# A nanobody against a strand edge and neighboring helices of PTPN20

An arginine projects from a helix at the center of this site on human tyrosine-protein phosphatase non-receptor type 20 (PTPN20), offering both a charged tip and a long aliphatic stem. Around it lie lysines, a tyrosine, a hydrophobic patch and, farther along the surface, an exposed strand edge.

Target sequence: IMQEFMALELKNLPGEFNSGNQPSNREKNRYRDILPYDSTRVPLGKSKDYINASYIRIVNCGEEYFYIATQGPLLSTIDDFWQMVLENNSNVIAMITREIEGGIIKCYHYWPISLKKPLELKHFRVFLENYQILQYFIIRMFQVVEKSTGTSHSVKQLQFTKWPDHGTPASADSFIKYIRYARKSHLTGPMVVHCSAGIGRTGVFLCVDVVFCAIVKNCSFNIMDIVAQMREQRSGMVQTKEQYHFCYDIVLEV

The binder is a 124-residue nanobody (VHH) with this starting sequence: QVQLQESGGGLVQPGGSLRLSCAASGFTFSSYRMSWVRQAPGEGREWVSGISSSGGSTDYADSVKGRFTIARDNVKNTLYLLMDSLKSDDTAVYYCAKEGSWTLDSLPYYFDSWGQGTQVTVSS

Residues are numbered sequentially along each chain, without an antibody numbering scheme. All structures and outcomes here are computed rather than measured, and real binding may differ.

In the starting model, binder framework residues Glu43 to Trp47 run alongside target Tyr131 to Gln135, pairing with the strand through backbone hydrogen bonds. Asp59 in the binder's CDR2 hydrogen-bonds to target Gln135. The CDR3 loop covers the central arginine, target Arg180, and extends to the hydrophobic patch formed by Phe212, Ile215, Val216 and Val254.

## CDR1 and the target's Gln135 loop

Step 1 introduces Arg33→Tyr in the binder's CDR1 and is computed to be neutral. The arginine only grazes target Gln135, whereas the tyrosine hydrogen-bonds to it. Binder Tyr109 also gains contact with target Leu134, Tyr136 and Phe137, but other CDR3 contacts with Arg180, Phe212 and Val216 are lost. These changes may cancel, and the starting sequence remains the working design.

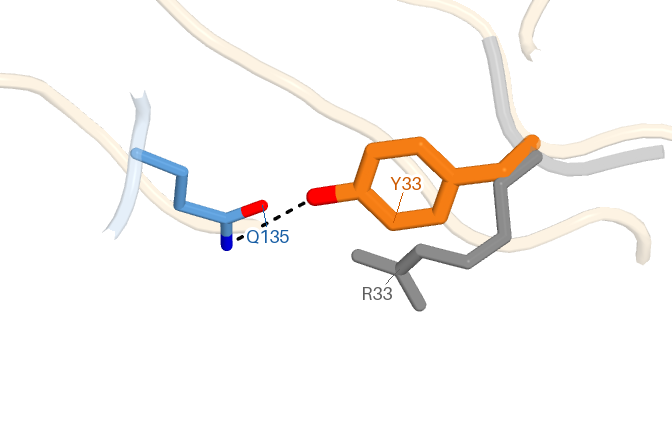
Binder Arg33→Tyr beside target Gln135, with the old side chain in gray, the new one in orange and the target residue in blue. The close-ups each come from a single predicted structure, whose polar contacts are dashed; the text follows the consensus of the predictions, so the two can differ.

## CDR3 across the target helices

With Leu107→Phe in the binder's CDR3, step 2, the modelled interface improves. Leucine rests against target Lys184, and phenylalanine keeps that contact while also reaching Tyr181. A ring can lie against both a tyrosine and the stem of a lysine, which plausibly accounts for the gain in this setting. Phe107 enters the working design.

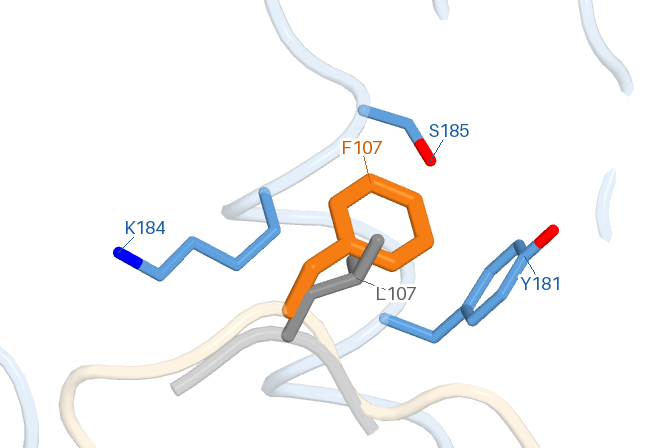
Binder Leu107→Phe with target Tyr181, Lys184 and Ser185.

Step 3, binder Leu104→Tyr, is predicted to destabilize the complex. Like leucine, the tyrosine touches target Phe212, Ile215 and Val254 and keeps a backbone hydrogen bond to Arg180, but it no longer lies against that arginine. Binder Asp105 loses target Lys184 and Val216, and binder Phe107 loses Tyr181. The longer, hydroxyl-bearing side chain may fit this nonpolar patch only by displacing the adjoining loop. Leu104 stays.

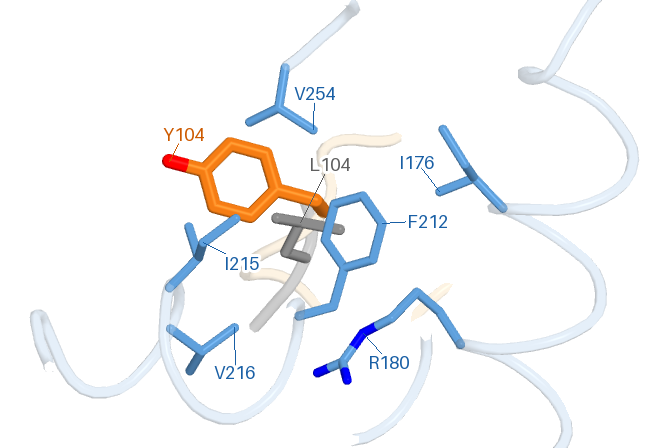
Binder Leu104→Tyr among target Ile176, Arg180, Phe212, Ile215, Val216 and Val254.

In step 4, binder Tyr109→Asp is favored by the calculation and is carried forward. Neither residue has a consistent contact with the target. Binder Phe107 actually loses target Lys184, and binder Pro108 loses Arg180 and Tyr181, so the contacts do not explain the result. One possibility is that a negative charge suits the nearby basic helix at longer range.

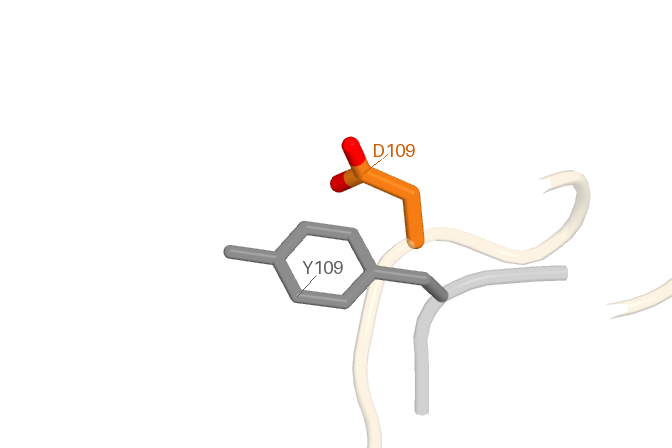
Binder Tyr109→Asp, with no target residue near enough to be drawn.

Step 5 combines Ser101→Arg/Asp105→Tyr/Phe107→Tyr in CDR3 and is predicted to be tolerated, without gain. Binder position 101 has no stable partner either way, and position 105 stays against target Val216. Phe107, which in the working design now touches target Lys177 and Tyr181, gives way to a tyrosine that contacts and hydrogen-bonds to Arg180 and Lys184. Among other shifts, binder Arg33 trades a hydrogen bond with target Gln135 for a salt bridge with Asp173, and binder Leu104 loses its backbone bond to Arg180. The exchanges appear to balance, and none of the mutations is kept.

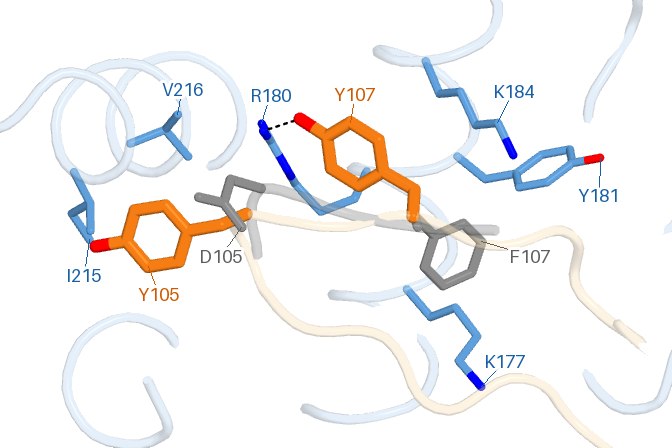
Binder Phe107→Tyr and Asp105→Tyr with target Lys177, Arg180, Tyr181, Lys184, Ile215 and Val216.

Binder Phe107→Ile, step 6, leaves the modelled interface about as good as before. Contacts with target Lys177 and Tyr181 are replaced by packing against Arg180 and Lys184, plus a backbone hydrogen bond to Lys184. The helix seems to offer a hydrophobic side chain alternative resting places of similar value. The working design retains Phe107.

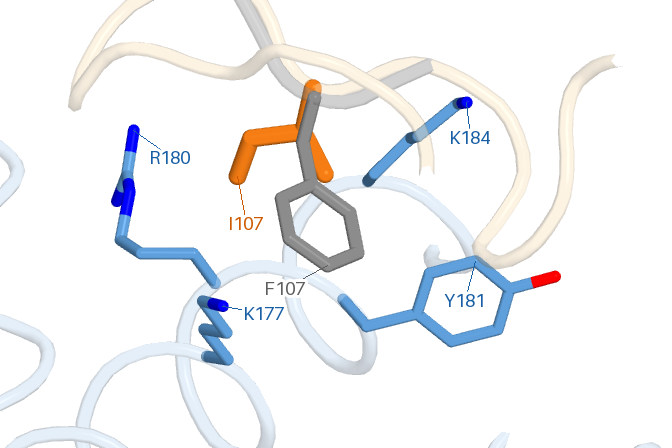
Binder Phe107→Ile with target Lys177, Arg180, Tyr181 and Lys184.

Step 7, binder Gly100→Thr/Phe107→Leu, is computed to be slightly unfavorable. The leucine sits much as isoleucine does, while target Lys184 gains a backbone hydrogen bond with binder Pro108 and a salt bridge with Asp109. Position 100 makes no lasting target contact before or after, so the contacts give no clear reason for the decline. A branched threonine might strain the loop where glycine does not, but its effect is not isolated. The pair is set aside.

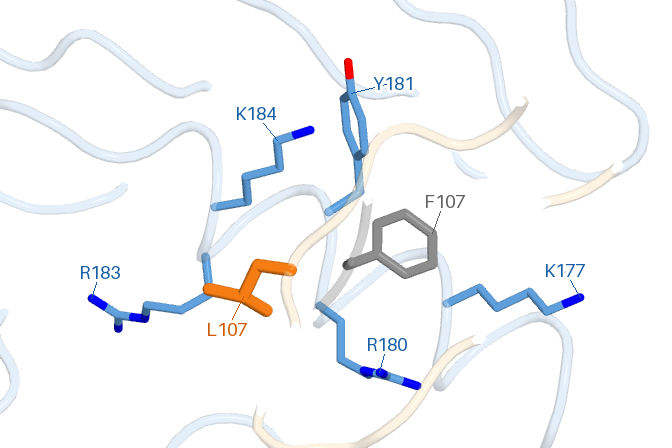
Binder Phe107→Leu with target Lys177, Arg180, Tyr181, Arg183 and Lys184.

## The Gln135 loop and the Lys177 helix together

Step 8 pairs Asp59→Leu/Trp102→Glu in the binder's CDR2 and CDR3, and is predicted to be severely damaging. In the working design, Asp59 hydrogen-bonds to target Gln135 and Trp102 covers target Ile176 and Lys177. The variant cannot be placed reliably on the target, so its contacts are unknown. Leucine lacks a hydrogen-bonding side chain and glutamate lacks the broad indole surface, so either loss, or both, could be responsible. Neither mutation is adopted.

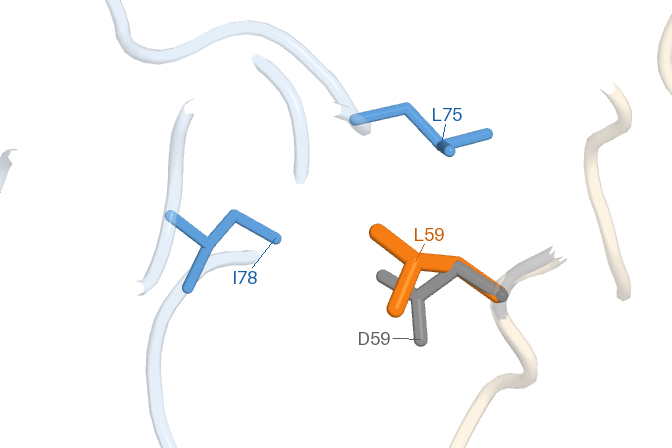
Binder Asp59→Leu, with the old binder superimposed on the new pose and target Leu75 and Ile78 drawn.

In step 9, binder Arg33→Tyr/Ser101→Arg/Asp105→Glu/Phe107→Leu is predicted to be slightly advantageous, and all four mutations join the working design. Tyr33 maintains the hydrogen bond to target Gln135, Glu105 maintains contact with Val216, and Arg101 has no regular partner. Leu107 gives up target Lys177 but spans Arg180, Tyr181 and Lys184, with a backbone hydrogen bond to the last. Target Tyr181 also gains backbone hydrogen bonds with binder Pro108 and Tyr110, along with packing from Tyr110. This fuller engagement of Tyr181 may underlie the small gain, though no single mutation can be credited.

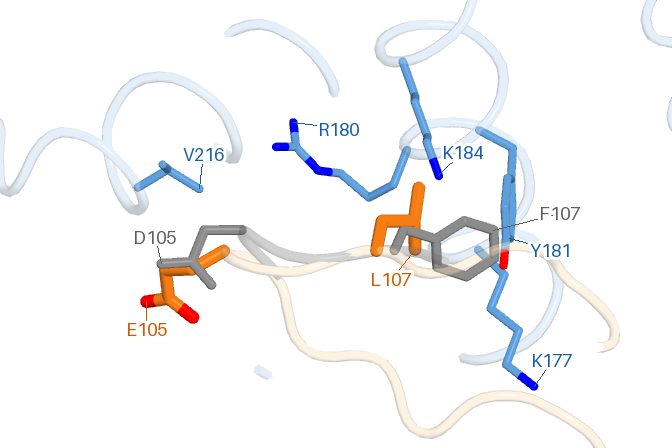
Binder Phe107→Leu and Asp105→Glu with target Lys177, Arg180, Tyr181, Lys184 and Val216.

## Between target Leu134 and Tyr181

When step 10 introduces Tyr33→Arg/Glu105→Tyr/Tyr110→Trp into the binder, the modelled interface deteriorates. Arg33 only brushes target Gln135, while Tyr105 still meets Val216. Trp110 keeps target Leu134 and Phe137 and adds Tyr136 and Lys177, but loses both the packing and the backbone bond with Tyr181. Binder Pro108 also loses its bond to Tyr181, and the salt bridge from binder Glu99 to target Lys177 disappears as another forms from Asp109 to Lys184. This step alone cannot apportion the cost, and the working design is unchanged.

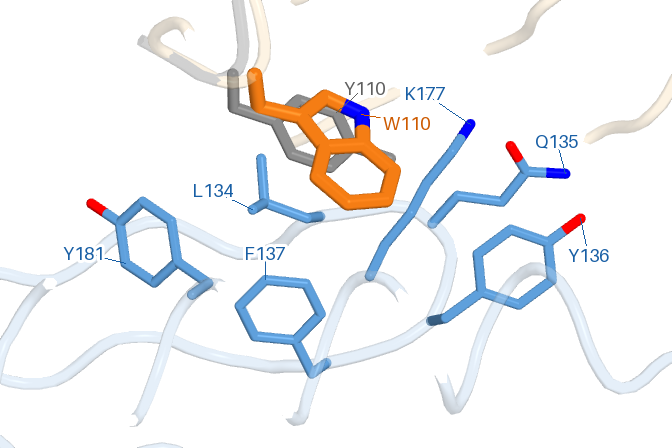
Binder Tyr110→Trp in the combined variant, with target Leu134, Gln135, Tyr136, Phe137, Lys177 and Tyr181.

Step 11 makes binder Tyr110→Trp by itself, and it is disfavored by the calculation. The indole again exchanges target Tyr181 for Tyr136 and Lys177. Binder Leu107 loses Tyr181 and its backbone bond to Lys184, and Glu105 leaves Val216. New contacts from binder Pro108 to Arg180 and Asp109 to Lys184 do not make up the difference. Tryptophan could therefore account for step 10, probably because its bulk disturbs the loop's fit around Tyr181. Tyr110 is retained.

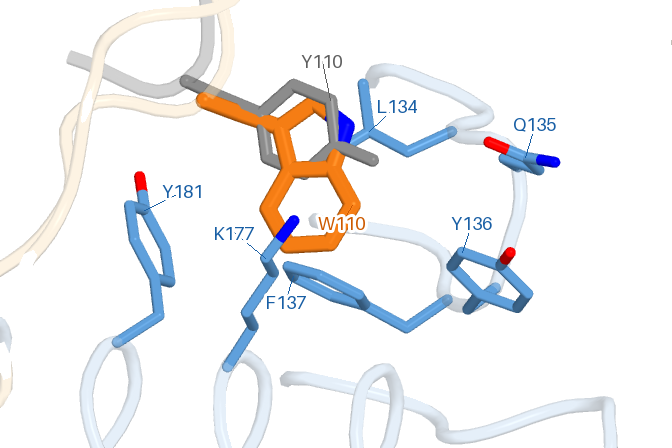
Binder Tyr110→Trp alone, with target Leu134, Gln135, Tyr136, Phe137, Lys177 and Tyr181.

## CDR3 at the hydrophobic patch

Binder Tyr33→Arg/Glu105→Tyr/Ser106→Asp, step 12, is computed to make little difference and is not kept. Arg33 holds the hydrogen bond to target Gln135, Tyr105 lies against Val216, and position 106 remains without a stable contact. Binder Asp109 gains a salt bridge to target Lys184, while Leu104 slips off Ile215. Positions 33 and 105 thus appear to accept quite different side chains.

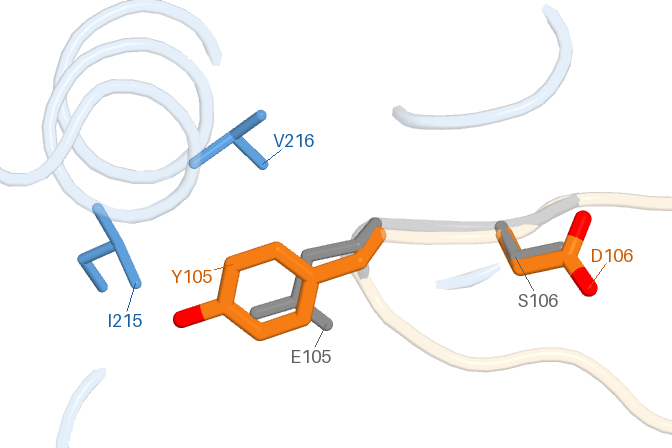
Binder Glu105→Tyr and Ser106→Asp near target Ile215 and Val216.

Step 13, binder Tyr33→Arg/Leu104→Phe, is predicted to be tolerated but no better, so the working design stands. Phe104 preserves leucine's interactions with target Arg180, Phe212 and Val254, and touches Val216 in place of Ile215. Arg33 still bonds to target Gln135, though close to the like charge of Lys177, and binder Trp102 shifts from Ile176 and Lys177 to Tyr181. The patch seems to have room for a ring, suggesting that the hydroxyl is the difficulty in step 3, although the surrounding sequences differ.

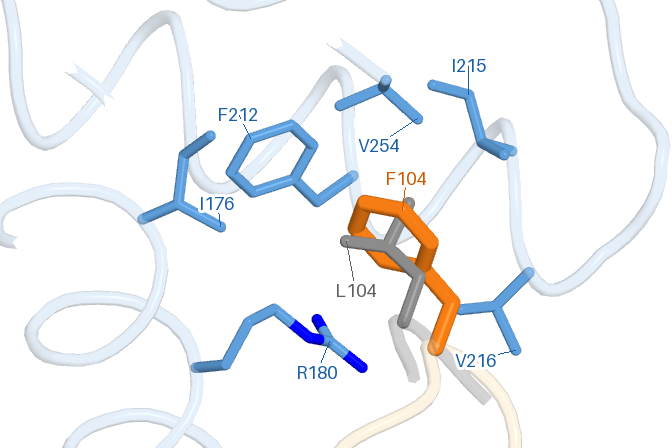
Binder Leu104→Phe among target Ile176, Arg180, Phe212, Ile215, Val216 and Val254.

In step 14, binder Tyr33→Arg/Arg101→Pro/Glu105→Tyr is computed to be unfavorable and is not carried forward. Positions 33 and 105 keep target Gln135 and Val216, and position 101 still has no persistent contact. Because the other two mutations are tolerated in step 12, proline is the likeliest cause, perhaps by restricting the CDR3 backbone. Binder Leu104 loses its backbone bond to target Arg180, although the same loss carries no net cost in step 5.

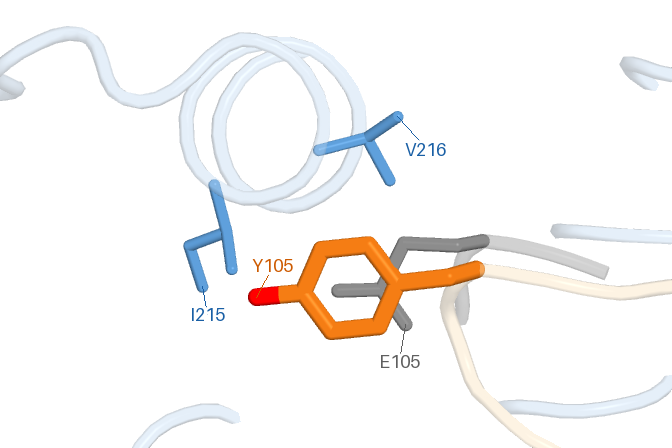
Binder Glu105→Tyr near target Ile215 and Val216.

## The whole interface

The best design is the one from step 9, which is computed to be far more favorable than the start. It carries Arg33→Tyr/Ser101→Arg/Asp105→Glu/Tyr109→Asp, with position 107 back at its original leucine.

Final sequence: QVQLQESGGGLVQPGGSLRLSCAASGFTFSSYYMSWVRQAPGEGREWVSGISSSGGSTDYADSVKGRFTIARDNVKNTLYLLMDSLKSDDTAVYYCAKEGRWTLESLPDYFDSWGQGTQVTVSS

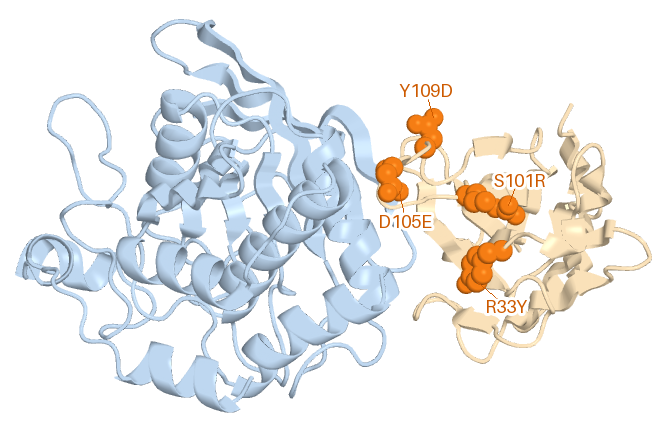
The final complex, with the target in pale blue, the binder in pale orange and side chains that differ from the start as orange spheres.

The predictions favor a binder that pairs with the target strand at Tyr131 and Ile133 while laying a largely hydrophobic CDR3 surface across the helices. Framework residues 43 to 47 supply the pairing, though no step tests them. Target Gln135 takes hydrogen bonds from binder Asp59 and from tyrosine or arginine at position 33.

In CDR3, the favored arrangement has Trp102 over target Ile176 and Lys177, leucine or phenylalanine at 104 in the Phe212 patch, and leucine, isoleucine or an aromatic residue at 107 along the Arg180 helix. Binder Tyr110 links target Leu134 and Phe137 with Tyr181. Acidic residues appear to suit the basic helix: Glu99 pairs with target Lys177, and aspartate is preferred to tyrosine at 109 even without direct contact. Position 105 is comparatively permissive.

The predictions argue against tyrosine at 104, tryptophan at 110 and probably proline at 101, and most strongly against replacing Asp59 and Trp102 together with leucine and glutamate.